The binder covers a helical surface on an ANTAR domain-containing protein from Caballeronia, where hydrophobic side chains lie among charged and polar ones. It is a nanobody, with three loops (CDR1, CDR2 and CDR3) on a supporting framework.

Target sequence: MTTNEHELLQGSSTDHRIADCHRMIEAQSERLAKAIFSGADPTQARVVLYCLKGSLSALEASKAAIALDVRASIHQSLFGTPNKSKTK

Starting nanobody: QVQLQESGGGLVQAGGSLRLSCAASGRVPSNINMAWFRQTPGKEREFVAAILEGEGLILYADSVKGRLTISRGNAKNTVSLQMNVLKPDDTAVYYCAAHQKLGGKASTYWGQGTQVTVSS

This is the structural model for those sequences.
């Protein structure tokens, strides 16, 4: 498997993790709202939600980095040798 | 110390739209949390949407995402719920809620509710 194909497969796995994280954020947001309006202590629900949002942010940054690497690899393949190596 | 008045409920056909409003009066802090809940007979109140000012968050139940939008209204201390692509399952009494923490004390206030009926 080439580096480009490996990066595309990682991009697909990252998309799955992003979708899962969105589902967890949605569920946790509802728990937080329910705790607040019921008068329960919202502290743990809030912490979990912010952690999930941090995880989503990291996953989206990873997806963007993978997309940039794939784009650069495709350009190299189509237009020959610019000065840069893809092994960095 | 906070009074809530909902308006905008009514009868609408499936696929239609309604806009609910809730006005808060009395001793209302600028950072009050506001939300919409709904209830059908024989069921518990269900979370719909909230603006949590302290967290800077706008939240939606999974069942209403993409169809319902909560926002601050033009008038001071008002929240609106724009309801689009309505389904018969959205039929319920919609309640406005407000939550504040003042001097370390947390309080939740509820409106009297407004009926939304979606006919198929």
């Amino acid at each position: 498997m080439t580096t480009n194909e490996h990066e595309l497969l990682q991009g697909s796995s990252t998309d799955h993790r992003i979708a899962d994280c969105h589902r967890m954020i949605e569920a946790q947001s509802e728990r937080l709202a329910k705790a607040i309006f019921s008068g329960a202590d919202p502290t743990q629900a809030r912490v979990v939600l912010y952690c999930l949002k941090g995880s989503l942010s990291a996953l989206e940054a990873s997806k963007a980095a993978i997309a940039l690497d794939v784009r650069a690899s495709i350009h190299q393949s189509l237009f020959g040798t610019p000065n840069k190596s893809k092994t960095k | 110390q906070v009074q809530l008045q909902e308006s905008g409920g009514g009868l609408v056909q499936a696929g239609g739209s309604l806009r609910l409003s809730c006005a808060a009066s009395g001793r209302v802090p600028s950072n009050i949390n506001m939300a919409w809940f709904r209830q059908t007979p024989g069921k518990e109140r269900e979370f719909v949407a909230a603006i949590l000012e302290g967290e800077g968050l706008i939240l939606y139940a999974d069942s209403v995402k993409g169809r319902l939008t909560i926002s601050r209204g033009n008038a001071k201390n008002t929240v609106s719920l724009q309801m689009n692509v309505l389904k018969p399952d959205d039929t319920a009494v919609y309640y406005c809620a407000a939550h504040q923490k003042l001097g370390g004390k947390a309080s939740t206030y509820w409106g009297q509710g407004t009926q939304v009926t979606v006919s198929s």

All structures and binding outcomes here are computed, not measured. Residues are numbered sequentially along each chain, not by an antibody scheme. Each candidate is made from, and compared with, the best design so far, called the baseline.

## Candidate 1: A35P

Binder A35, in CDR1, rests against target F37. Is A35P a gain or a loss for binding?

A predicted loss, so the baseline stays. The model finds no reliable placement for this candidate. Proline lacks a backbone NH and may disturb the strand here.

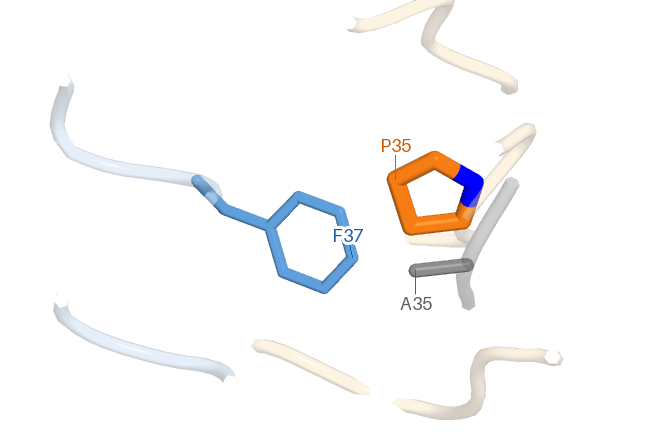
A35P beside target F37, with the old side chain in gray, the new one in orange and target residues in blue. Each close-up shows one of several predicted models, with close polar atoms joined by dashes; only those that persist from model to model count as bonds in the text.

## Candidate 2: A98P

Binder A98, in CDR3, only grazes target F37. How does A98P affect the favourability of binding?

It goes down in the prediction, and alanine stays. The bound arrangement is uncertain. With so little contact to lose, the cost probably comes from proline constraining the base of the loop.

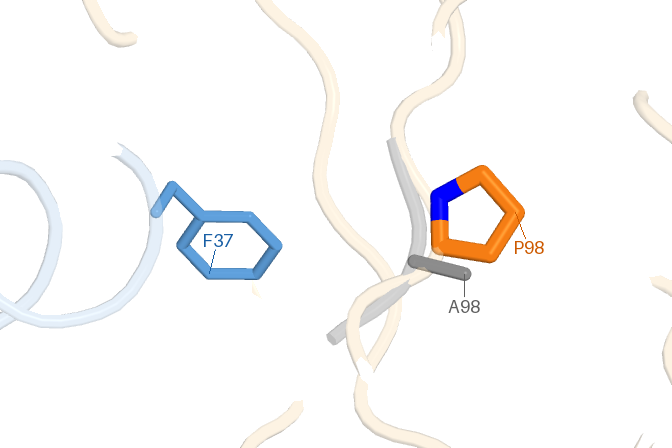
A98P beside target F37.

## Candidate 3: T108V

Binder T108, in CDR3, lies against target F37 and hydrogen-bonds to its backbone. Which way does T108V move binding?

Neither way appreciably, as computed, and the baseline is unchanged. Valine has threonine's shape without its hydroxyl, which hints that the hydroxyl is dispensable, but the modelled complex is too uncertain to confirm this.

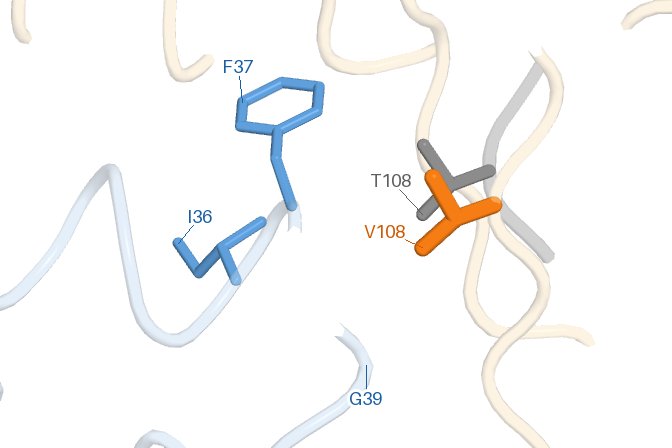
T108V with target I36, F37 and G39.

## Candidate 4: L57E

Binder L57, in CDR2, makes only glancing contact with target L32, L49, Y50 and K53. Does L57E raise binding?

It does in the prediction, and L57E enters the baseline. E57 forms salt bridges with target R46 and K53, so the likely benefit is an acid facing basic neighbours in place of an underused leucine.

Elsewhere, binder N33 gains contact with target F37, and binder L59 with target L32. Binder L52 leaves target L32, and binder E55 loses its packing and salt bridge with target R46.

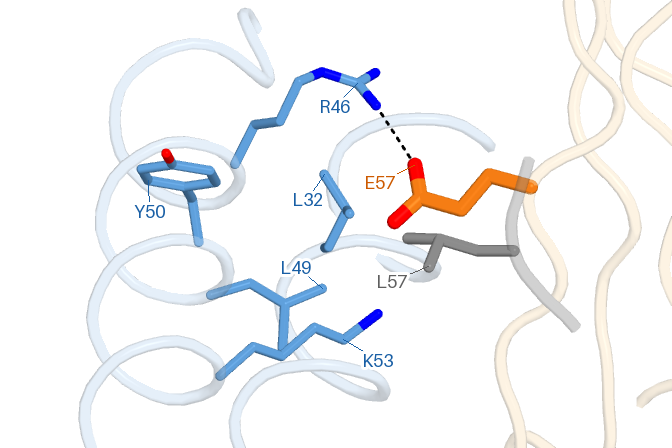
L57E with target L32, R46, L49, Y50 and K53.

## Candidate 5: A35W

The methyl group of binder A35 meets target F37. Does A35W match, exceed or fall short of the baseline's binding?

It falls far short in the model and is dropped. No dependable complex emerges. Tryptophan may fill the space that the target's ring needs.

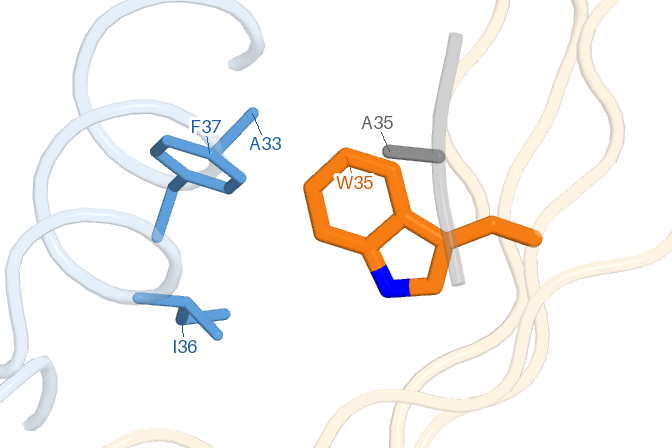
A35W with target A33, I36 and F37.

## Candidate 6: L59N

Binder L59, in CDR2, sits against target S29, L32 and A33. Would you call L59N a gain or a loss?

The prediction is a loss, so leucine stays. N59 touches and hydrogen-bonds to target S29 but gives up L32 and A33, while binder L52 regains target L32. The hydrogen bond may not repay the lost packing and the cost of taking an amide out of water.

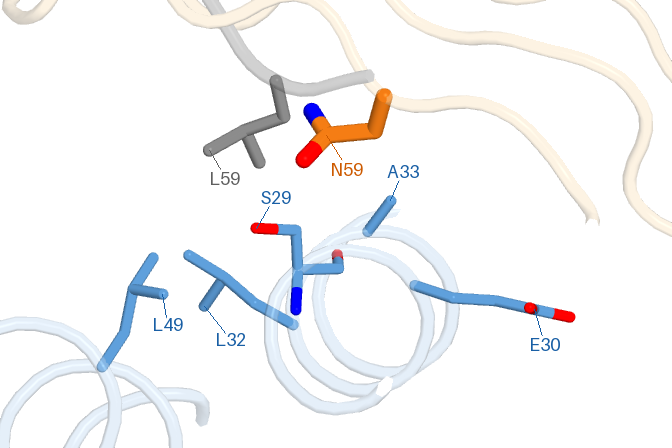
L59N with target S29, E30, L32, A33 and L49.

## Candidate 7: A97N

Binder A97, in CDR3, contacts target F37. What does A97N do to the favourability of binding?

Computed favourability drops steeply, and the mutation is discarded. The binder cannot be placed with confidence. A larger, polar side chain probably fits poorly against the aromatic ring.

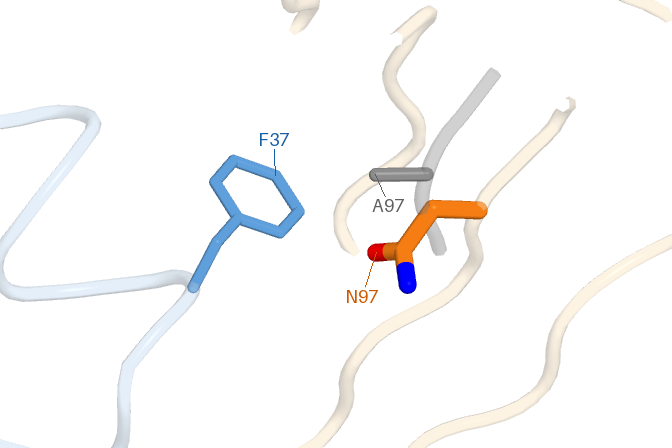
A97N beside target F37.

## Candidate 8: M34F

Binder M34, in CDR1, just brushes target F37. In which direction, if any, does M34F shift binding?

Downward, by prediction, so methionine remains. F34 is just as marginal a contact, and binder N33 loses its contact with target F37. This position usually points into a nanobody's core, so a rigid ring may displace its neighbours.

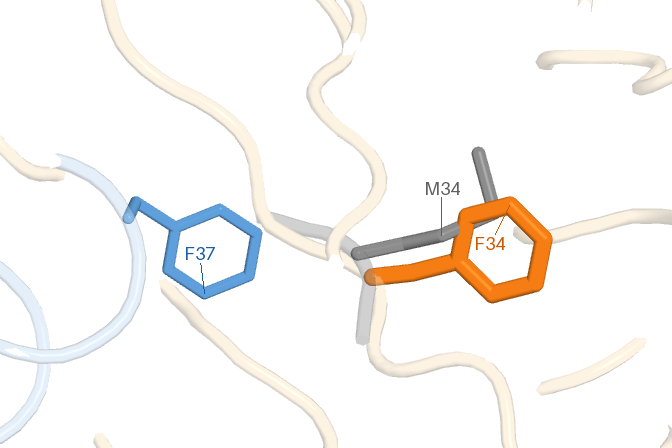
M34F near target F37.

## Candidate 9: H99I

Binder H99, in CDR3, lies against target I36 and F37 and hydrogen-bonds to the backbone of I36. Does H99I improve binding?

It doesn't; predicted binding is far weaker, and histidine stays. There is no trustworthy structure to inspect. Isoleucine's side chain cannot make that hydrogen bond, and its branched shape may also be a poor substitute for a flat ring.

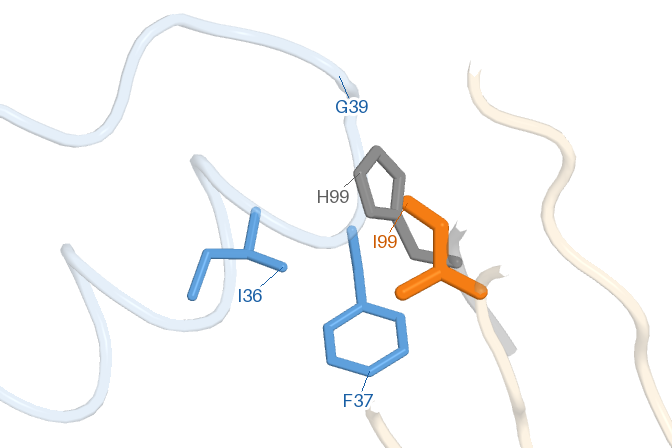
H99I with target I36, F37 and G39.

## Candidate 10: L52V

Binder L52, in CDR2, touches target I36. Does L52V keep, surpass or fall below the baseline's binding?

It is predicted to fall below, and is not kept. V52 still reaches target I36 and binder E53 gains a salt bridge with target R46, but binder N33 loses target F37. That loss may contribute, though the contacts give no clear explanation.

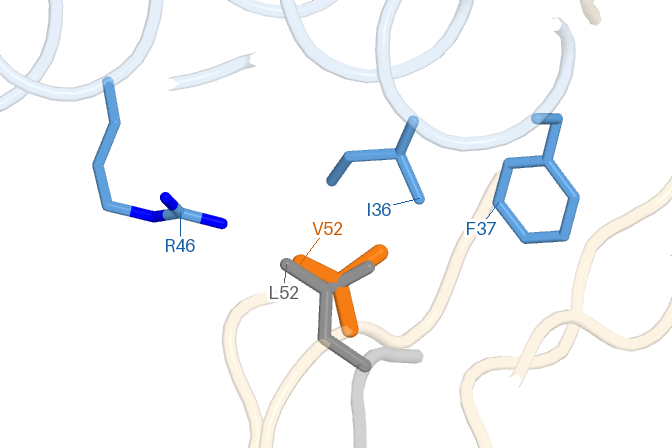
L52V with target I36, F37 and R46.

## Candidate 11: L52W

L52W puts a much bigger side chain where binder L52 meets target I36. Is that a gain or a loss?

A large loss, as modelled, so the baseline stands. No convincing bound arrangement is found, perhaps because the indole is too bulky to fit against the helix.

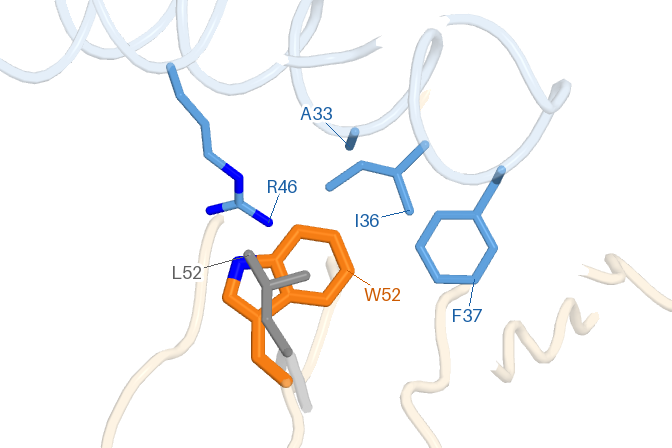
L52W with target A33, I36, F37 and R46.

## Candidate 12: L59P

Binder L59 contacts target S29, L32 and A33. How does the favourability of binding respond to L59P?

It goes up in the prediction, and L59P joins L57E in the baseline. The binder shifts on the target, with P59 against target S29 and E30. Binder L52 picks up target L32 and A33, and binder E55 gains a salt bridge with target R46. Binder E57 loses its bridge to target K53, while binder D62 moves away from the like charge of target E26.

The benefit may come from this reseating as a whole more than from proline's own contacts.

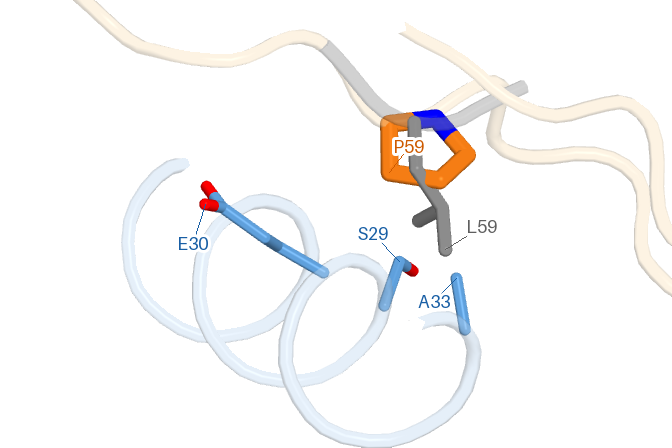
L59P with target S29, E30 and A33, the old binder laid onto the new pose.

## Candidate 13: A35I

Binder A35 still adjoins target F37 after the shift. Which way does binding go with A35I?

Sharply downward in the model, so alanine is retained. The binder's placement is unresolved. Together with proline and tryptophan, this suggests there is little room here for more than a methyl group.

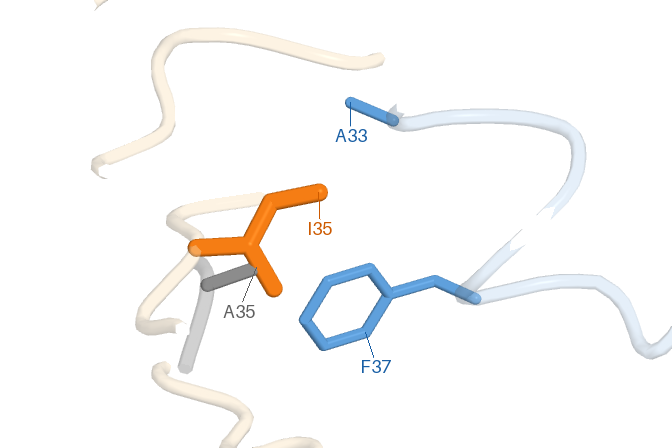
A35I with target A33 and F37.

## Candidate 14: A50P

Binder A50, in CDR2, lightly touches target A33 and F37. Does A50P strengthen binding?

No, it greatly lowers predicted binding and is set aside. The model settles on no reliable complex. Proline may distort the strand leading into the loop or crowd the target.

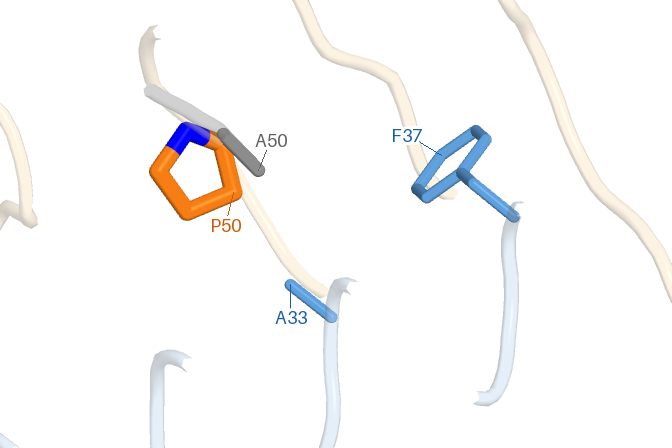
A50P with target A33 and F37.

## Candidate 15: A98G

Binder A98 scarcely reaches target F37. Does A98G retain, exceed or fall short of the baseline's binding?

It roughly retains it, as computed, and the baseline stays. G98 has the same faint contact. The methyl group seems to matter little, which fits a backbone explanation for the earlier proline result at this position.

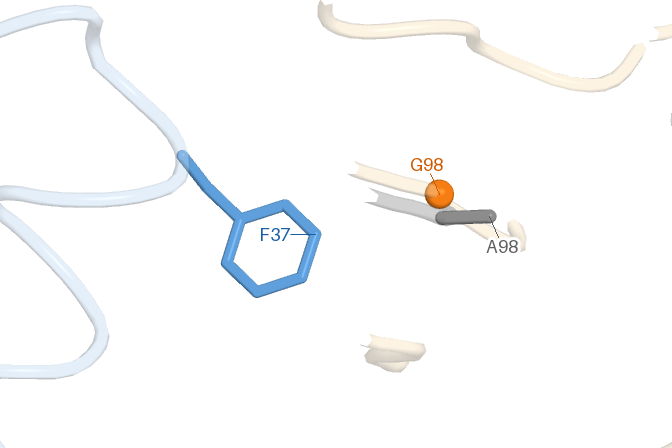
A98G near target F37.

## Candidate 16: L52I

Binder L52 now lies across target L32, A33 and I36. Is L52I a gain or a loss?

Seemingly neither: the prediction is a wash, and leucine stays. I52 contacts target A33, I36 and F37. A side chain of the same size apparently trades one hydrophobic partner for another at little cost.

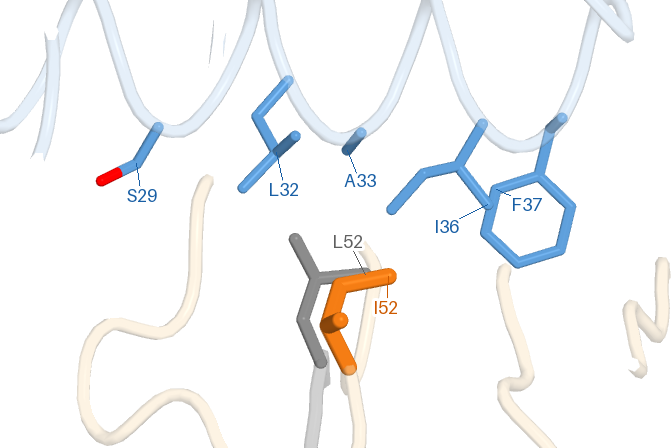
L52I with target S29, L32, A33, I36 and F37.

## Candidate 17: E55D

Binder E55, in CDR2, touches target L32 and forms salt bridges with target R46 and K53. How is the favourability of binding affected by E55D?

It is predicted to rise, and E55D enters the baseline. D55 keeps the L32 contact and the R46 bridge, hydrogen-bonds to target Y50 and makes a backbone hydrogen bond with target K53. Binder E57 now lies against K53 and recovers its salt bridge there, while losing target I25. Binder L52 loses target I36.

The shorter acid probably lets positions 55 and 57 share the basic patch more comfortably.

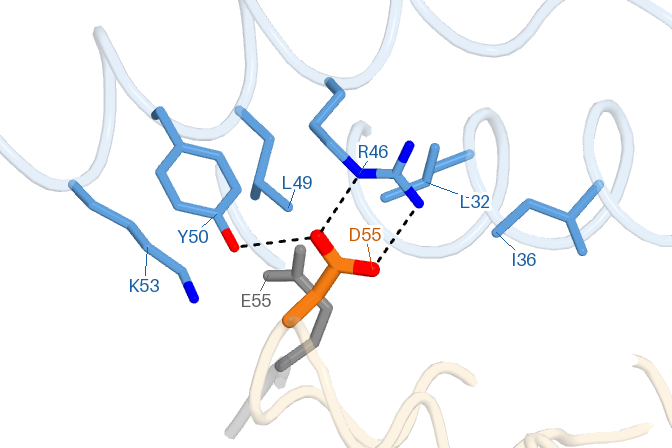
E55D with target L32, I36, R46, L49, Y50 and K53.

## Candidate 18: A97G

Binder A97 rests on target F37. In which direction does A97G change binding?

There is no clear predicted change, so alanine stays. G97 hardly reaches the ring, but binder W110 comes into contact with it, which may compensate.

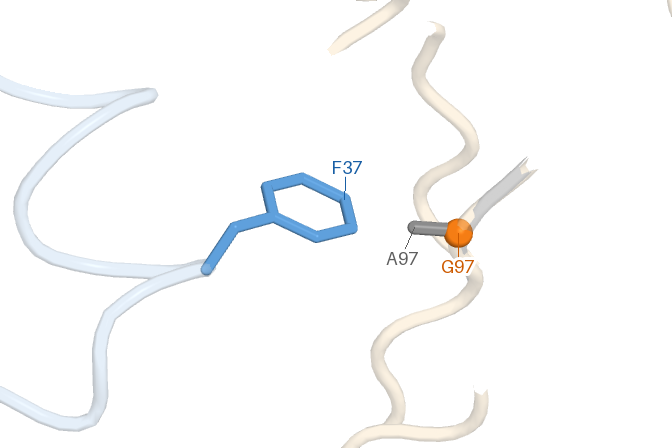
A97G beside target F37.

## Candidate 19: A50F

Binder A50 only skims target A33 and F37. Does A50F raise binding?

It doesn't; modelled binding is far weaker, and the mutation is dropped. No well-defined complex results. As with proline here, crowding is plausible: light contact need not mean spare room.

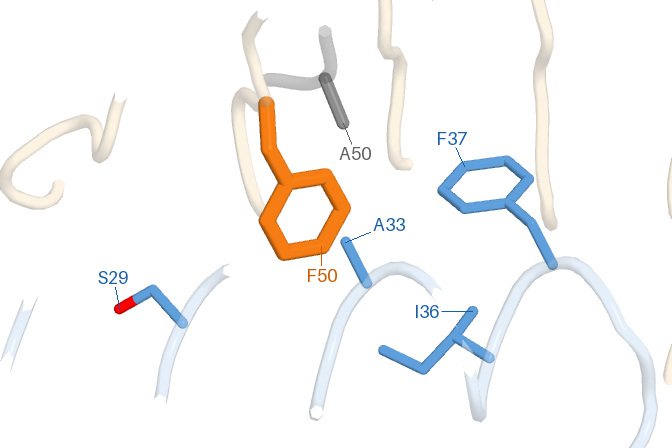
A50F with target S29, A33, I36 and F37.

## What this target wants

The best design carries E55D, L57E and L59P, all in CDR2. It is predicted to bind far better than the start, with moderate confidence in the modelled interface.

Final nanobody: QVQLQESGGGLVQAGGSLRLSCAASGRVPSNINMAWFRQTPGKEREFVAAILEGDGEIPYADSVKGRLTISRGNAKNTVSLQMNVLKPDDTAVYYCAAHQKLGGKASTYWGQGTQVTVSS

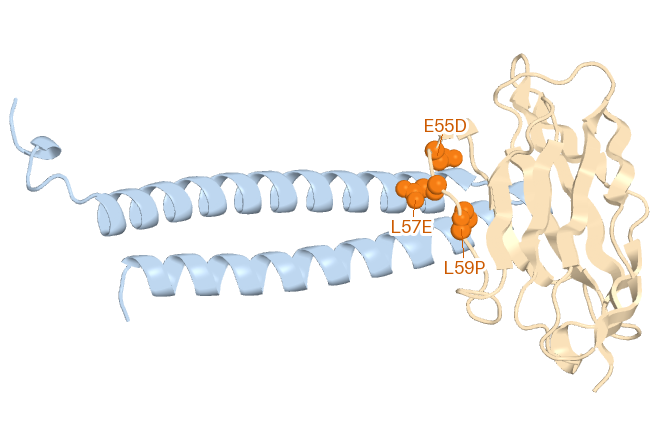
The final complex, with the target in pale blue, the binder in pale orange and side chains that differ from the start as orange spheres.

The predictions favor a close fit around target F37, supplied by binder N33, A35, A97, H99 and the binder's own framework F37. They favor alanine at binder positions 35 and 50, alanine or glycine at 97 and 98, histidine over isoleucine at 99, and methionine over phenylalanine at 34.

Along the same target helix, they favor a medium-sized hydrophobic residue, leucine or isoleucine, at binder position 52, and proline at 59 against target S29 and E30. In the framework, binder F47 covers target E30, A33 and K34, binder K65 pairs with target E26, and binder D62 sits near the like charge of target E30, though no candidate tests these positions.

At the patch formed by target R46, Y50 and K53, the predictions favor binder acids: aspartate at 55 and glutamate at 57. The binder changes they advise against are added bulk at 35 or 50, proline at 35, 50 or 98, asparagine at 59 or 97, and valine or tryptophan at 52.